A binder for this site on a bacterial DUF86 domain-containing protein had to meet two chemical demands at once. The surface is mostly helical, and its oily side chains lie among acidic and basic ones. Covering the hydrocarbon sheds water favorably, but burying a neighboring charge without a partner is costly.

The target sequence: MSGAKNFVMLMRLHCEKVVSKVHGKTYADWVQDENLRDAVCMRLLSLAESIKKYLDVCPTLVETYPDIPWSEIVRFRDKVAHHCAGIDFDLVWQIVETDIPPLSRVIDELLTRENHSL

The starting nanobody: EVQLQASGGGFVQPGGSLRLSCAASGYTLSDYNIGWFRQAPGKEREFVSAIVTSKSGATYYADSVKGRFTISRDNSKNTVYLQMNSLRAEDTATYYCAPVSIWEVGHESPSSPYWGQGTQVTVSS

Predicted structure:
Amino acid sequence: MSGAKNFVMLMRLHCEKVVSKVHGKTYADWVQDENLRDAVCMRLLSLAESIKKYLDVCPTLVETYPDIPWSEIVRFRDKVAHHCAGIDFDLVWQIVETDIPPLSRVIDELLTRENHSL
Amino acid sequence: EVQLQASGGGFVQPGGSLRLSCAASGYTLSDYNIGWFRQAPGKEREFVSAIVTSKSGATYYADSVKGRFTISRDNSKNTVYLQMNSLRAEDTATYYCAPVSIWEVGHESPSSPYWGQGTQVTVSS
């Protein structure tokens, strides 16, 4: 498996885990469940790391999908304490609701492209 | 592409107050996360405050302005405000507003490409 494809598979894995963890959850559930918030936050950090690794080997990603805020996602790690305790969890909920679905669709397209380039 | 216009700057004595306004033509600001940024002569542009479109309408502030500045949104006027109280000489800068990615809210070095004209705030004796 090429390094580029491996990074896309990791990106997909982390996106899928975020989606599955919040599936069927409401904002009220989110507010009440610290373990859920911590788990999703850690998955977002892992997702950002996988994106950074892919960008290092495929910098044209930004031009190909300009509607995704790739640089801002990668820089998300810089803001967050390594244990996520200092992050505002309303921001994390908004990221999950508004930004994860379009990103997941793009990641599926990237994986298809990586399969064909082999 | 959204371009935002900041206004309301001026000269004020230390301890004074000003209210800045951020408006856009042709766009509904409540659809965007809006950040305030400032740049003093010879310095990098830095984050001041942000207001998000989340269900809570959460607000964020740089440590240097926390407790003195208040960001707010008036949807009926399609405007975001920055109320600046207890102004200090170090608050002297050109102030800008811009849309920000939710991933970037609170980041000190924003990457937004869409900076409109700024408004000058000068705090001097």

Residues are numbered sequentially along each chain, without antibody numbering. All structures and binding effects here were computed, not measured. Each design was made from the best one so far, the parent sequence, and compared with it.

The first design combined K55F in the binder's CDR2 loop with W103I in CDR3. Lys55 had formed a salt bridge with the target's Glu97. Trp103 had lain against the target's Leu44, Glu72, Ile73, Phe76 and Ile95 and hydrogen-bonded to Asp99. These swaps left the nanobody a far weaker predicted binder, with no dependable placement on the target. Losing either the charge pair or the broad ring could have been responsible.

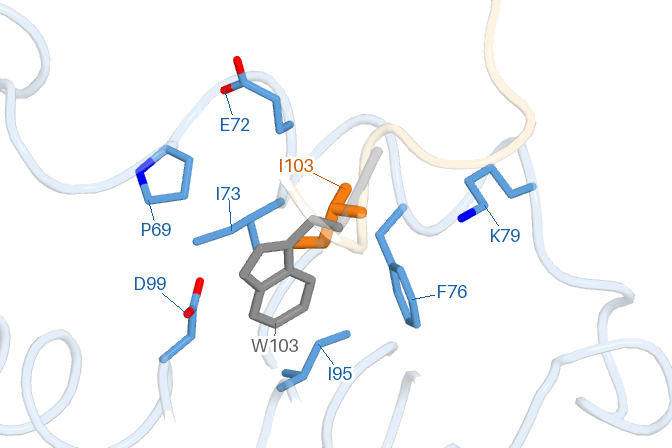
W103I, overlaid on the parent's pose near the target's Ile73, Phe76 and Ile95, with the old side chain gray, the new one orange and target residues blue. Only one of the repeated predictions is pictured each time, with dashes for its possible hydrogen bonds; a bond that most other predictions lack is treated as absent in the text.

Next came V52Y in CDR2 and H107N in CDR3. Val52 had only grazed the target's Gln94, while His107 had rested on Arg75 and Lys79, hydrogen-bonding to the arginine. With both in place, predicted binding was far worse. No clear pose emerged, though tyrosine may have crowded its spot, or asparagine covered less than the histidine ring.

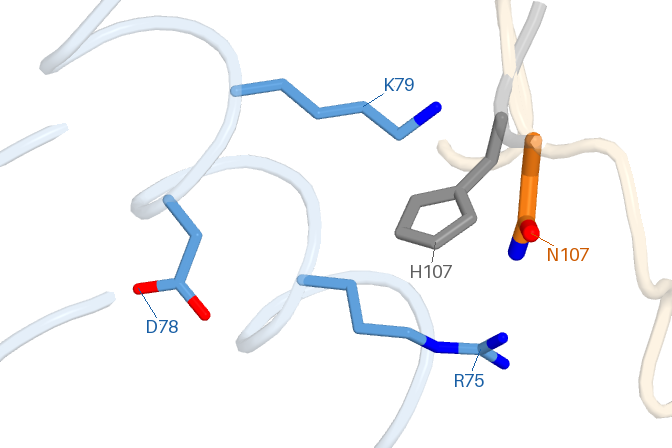
H107N beside the target's Arg75, Asp78 and Lys79.

W103V, S109K and S111D all fell in CDR3. Besides Trp103's broad contact, they involved Ser109's backbone hydrogen bond to the target's Arg75 and Ser111's hydrogen bond to Glu72. The change sharply decreased computed affinity and left the pose uncertain. Valine is much smaller than tryptophan, and both new charges could have met like charges on the target.

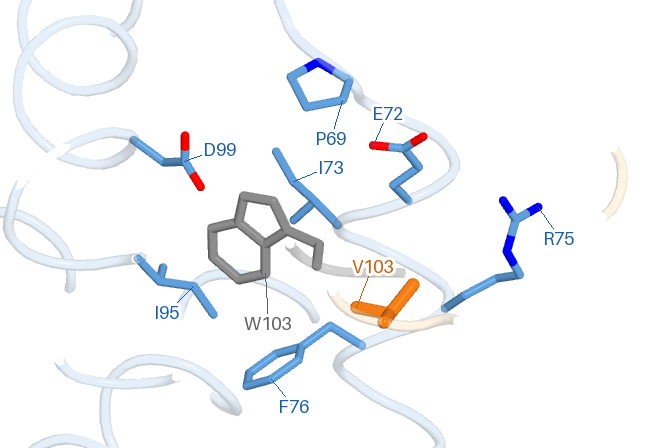
W103V among the target's Ile73, Phe76, Ile95 and Asp99.

Another design joined V52I and G106Q with S111D. Val52 and Gly106 had just brushed the target's Gln94 and Lys79, respectively, and Ser111 had bonded to Glu72. For this trio, predicted binding was lower, and the complex could not be modelled reliably. Aspartate beside glutamate was again a possible source of repulsion.

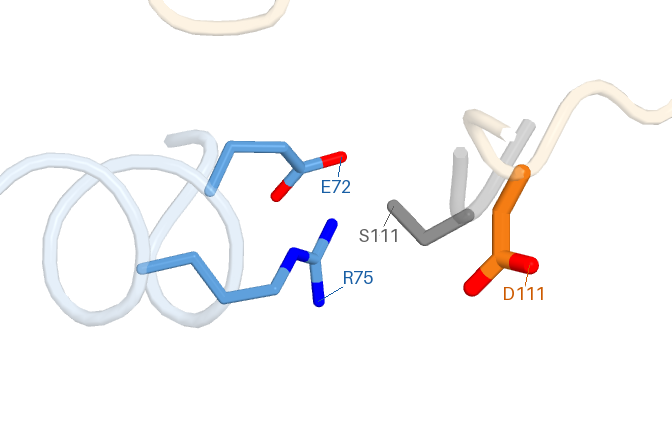
S111D near the target's Glu72 and Arg75.

I102V and H107F followed in CDR3. Ile102 had touched the target's Leu91, Gln94 and Ile95, and His107 had met Arg75 and Lys79. The pair left an about equally good predicted binder. Val102 kept only Ile95 and Phe107 only Lys79, while hydrogen bonds from the binder's Val105 backbone and Ser111 disappeared. The thinner contacts did not explain the steady result, and the parent sequence stayed.

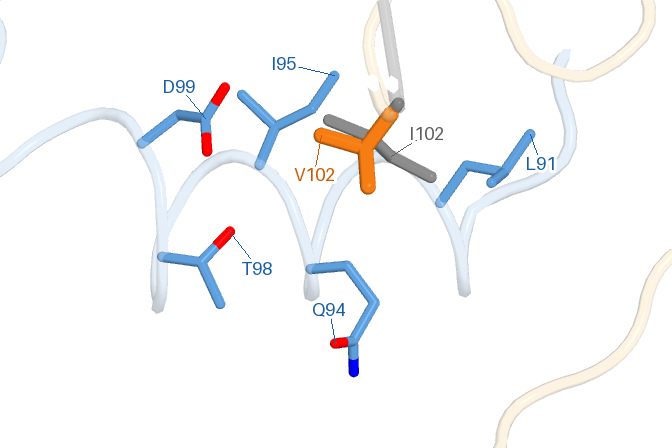
I102V beside the target's Leu91, Gln94 and Ile95.

The next design carried N33S in CDR1 with S109Q and S111D. Asn33 had made no lasting target contact, whereas the serines had bonded to the target's Arg75 and Glu72. With these swaps, the binder was predicted to bind worse and had no settled pose. Suspicion of Asp111 grew, although it was never tested alone.

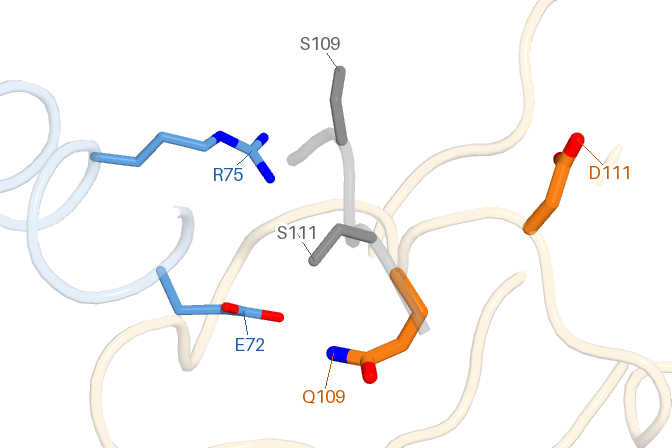
S111D and S109Q, overlaid on the parent's pose near the target's Glu72 and Arg75.

S101Y, H107D and S111Y came together in CDR3. Ser101 had sat against the target's Pro69 and Glu72, His107 against Arg75 and Lys79, and Ser111 had bonded to Glu72. The change decreased expected affinity, and no trustworthy pose was found. Two tyrosines may have been too bulky, or the missing histidine ring may have mattered.

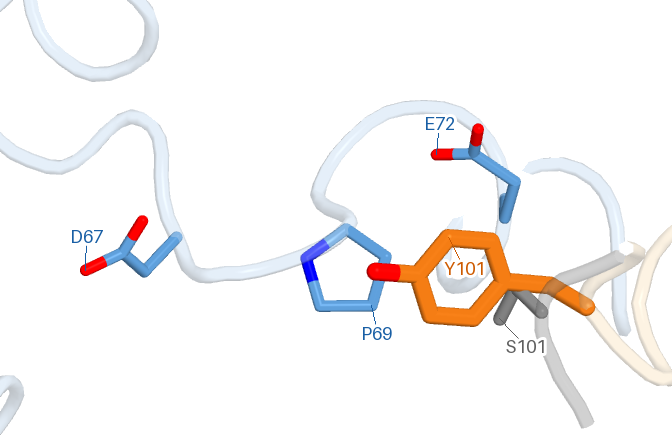
S101Y, overlaid on the parent's pose near the target's Asp67, Pro69 and Glu72.

V105I and G106L altered adjacent CDR3 positions. Val105 had touched the target's Leu91 and made a backbone hydrogen bond to Lys79, which Gly106 only skimmed. For this pair, predicted binding was far higher, and it became the parent sequence.

The pose shifted. Ile105 kept Leu91 but lost the backbone bond, and Leu106 lay against both Phe76 and Leu91. The binder's framework Tyr60 traded contact with the target's Asp88 for a hydrogen bond to Asp90. Ile102's backbone bonded to the target's Asp99, and Glu104 was relieved of a close like-charge approach to Glu72. Covering more oily surface probably helped, though the two swaps shared the credit.

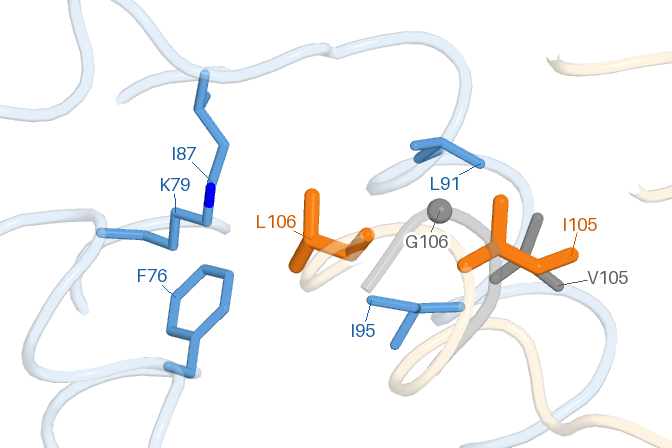
G106L and V105I near the target's Phe76 and Leu91, with the old binder overlaid on the new pose.

W103L was then tried alone. Trp103 now spanned the target's Pro69, Glu72, Ile73, Phe76 and Ile95 and still bonded to Asp99. Swapping in leucine left a far weaker predicted binder with no reliable pose. Hydrophobicity alone seemed insufficient here. Like isoleucine and valine, leucine lacks tryptophan's wide, flat face.

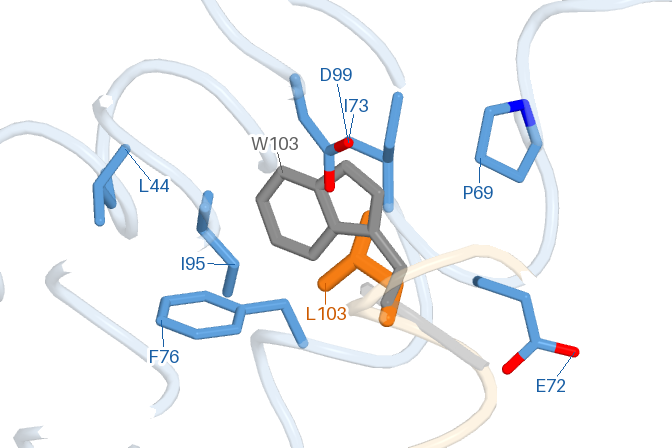
W103L among the target's Ile73, Phe76, Ile95 and Asp99.

S56D replaced a CDR2 serine that had lightly touched the target's Gln94. With it in place, predicted binding was about the same. The aspartate found no consistent partner and probably faced water, so the parent sequence was kept.

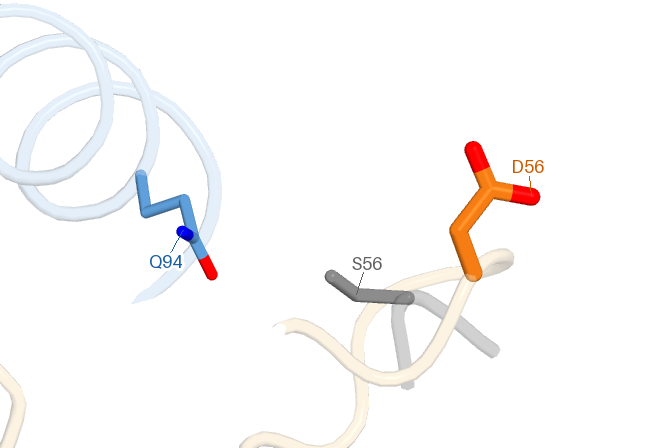
S56D near the target's Gln94.

E104R, L106V and H107E reworked the middle of CDR3. Glu104 had leaned on the target's Glu72, and Leu106 on Phe76 and Leu91. His107 had contacted Glu72, Arg75 and Lys79, bonding to Glu72's backbone. The change greatly decreased modelled affinity and left the placement unresolved. The new charges looked complementary on paper, but a shorter side chain at 106 and no ring at 107 may have cost too much packing.

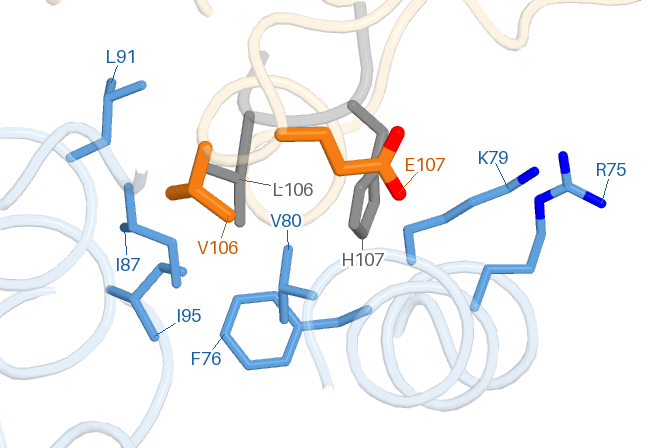
L106V and H107E near the target's Arg75, Phe76, Lys79 and Leu91.

I102D, W103F and S111F came next. Ile102 had touched the target's Leu91, Gln94, Ile95 and Asp99, Trp103 had covered the patch around Ile73 and Phe76, and Ser111 had rested on Glu72. For this combination, predicted binding was far lower, with no convincing pose. An aspartate so near the target's Asp99 was a plausible culprit, but the three effects could not be separated.

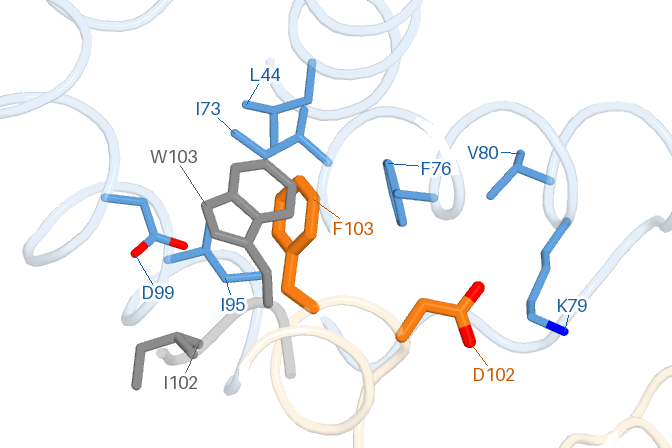
W103F and I102D near the target's Ile73, Phe76, Ile95 and Asp99.

S111A removed the hydroxyl from the binder's serine resting on the target's Glu72. The swap left a roughly equally good predicted binder and was not kept. Alanine scarcely reached the glutamate, suggesting that this contact contributed little.

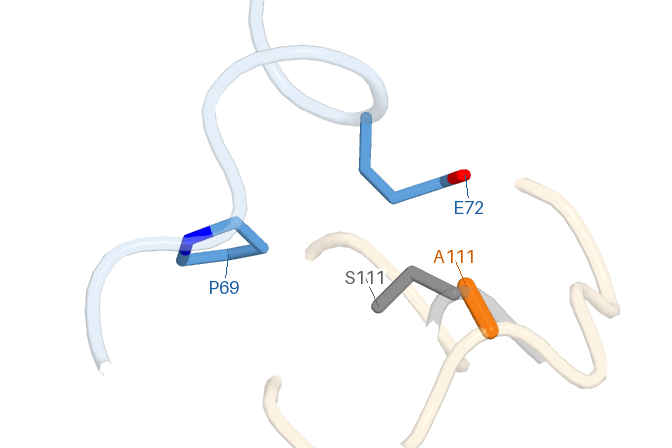
S111A beside the target's Pro69 and Glu72.

I102S replaced the isoleucine that lay against the target's Leu91, Gln94 and Ile95 and bonded to Asp99 through its backbone. With serine in place, predicted binding was better, and this became the parent sequence. Ser102 gave up Leu91 but kept Gln94, Ile95 and the backbone bond. The binder's Trp103 gained its own backbone bond to Asp99, while Tyr60's bond to Asp90 and Glu104's contact with Glu72 lapsed. A small, neutral side chain may have let the loop settle closer to that aspartate.

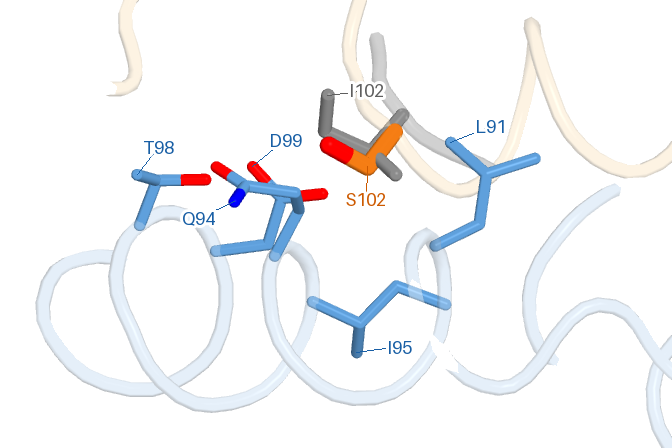
I102S among the target's Gln94, Ile95, Thr98 and Asp99.

Another CDR3 design combined V100I, W103F and H107F. Val100 had had no regular target contact, Trp103 had covered the target's Pro69, Ile73, Phe76, Ile95 and Asp99, and His107 had met Glu72, Arg75 and Lys79. The change increased predicted affinity, and all three swaps entered the parent sequence.

Ile100 still had no steady partner. Phe103 kept tryptophan's contacts, including the backbone bond, and added Glu72. Phe107 lost histidine's hydrogen bond but added Phe76. In CDR2, Lys55 paired with the target's Glu97 and Ser56 bonded to Gln94. Two rings around the target's Phe76 plausibly packed well, though neither swap was isolated. Both had appeared earlier without a gain, so their surroundings likely mattered.

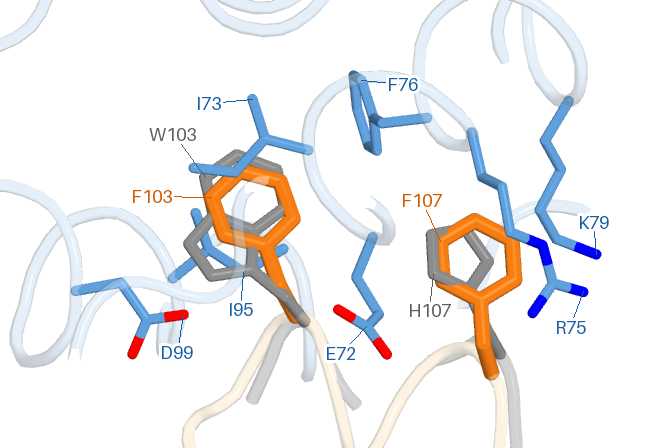
W103F and H107F around the target's Ile73, Arg75, Phe76 and Lys79.

S111N and Y114F lay toward the end of CDR3. Ser111 had hydrogen-bonded to the target's Glu72, and Tyr114 had both touched and bonded to Asp67. For this pair, predicted binding was essentially steady, and the parent sequence stood. Asn111 preserved the bond, while Phe114 kept only the packing, suggesting that the tyrosine hydroxyl added little.

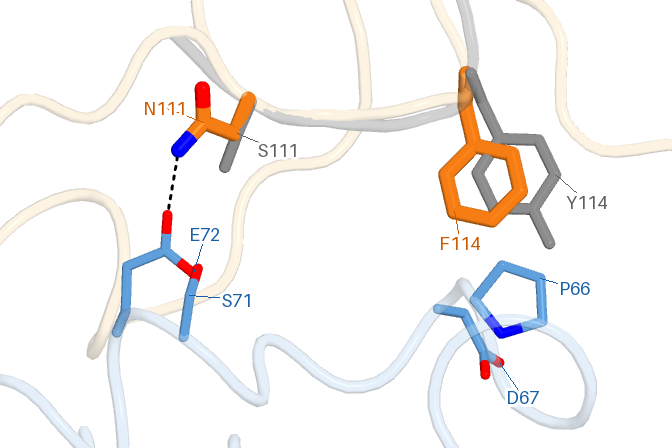
Y114F and S111N near the target's Asp67 and Glu72.

The best design overall carried V100I, I102S, W103F, V105I, G106L and H107F. It was predicted to bind far better than the starting nanobody, with a confidently modelled interface.

Its sequence: EVQLQASGGGFVQPGGSLRLSCAASGYTLSDYNIGWFRQAPGKEREFVSAIVTSKSGATYYADSVKGRFTISRDNSKNTVYLQMNSLRAEDTATYYCAPISSFEILFESPSSPYWGQGTQVTVSS

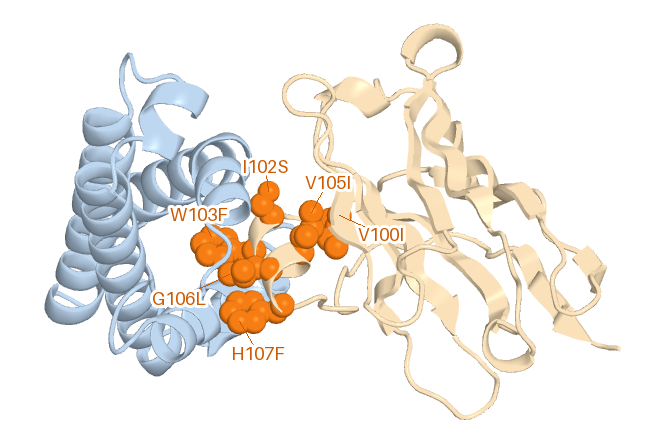
The whole final complex, with the target pale blue, the binder pale orange and side chains that differ from the start as orange spheres.

The predictions favored an interface carried by binder positions 102 to 107. Position 103 called for an aromatic ring over the target's Ile73, Phe76 and Ile95. Isoleucine at 105 and leucine at 106 together covered the target's Leu91 and Phe76, and a ring at 107 suited Phe76 and the long side chains of Arg75 and Lys79. At 102, a small, neutral serine did best, finally bonding to the target's Gln94 and Thr98 and, through its backbone, Asp99. Around the rim, the binder's Lys55 and Tyr60 supplied partners for Glu97 and Asp90, while 56 and 111 tolerated modest changes.

The clearest thing to avoid was an aliphatic side chain at 103. Acids at 102, 107 or 111 and bulky rings at 111 also accompanied weaker predicted binding, though always alongside other swaps.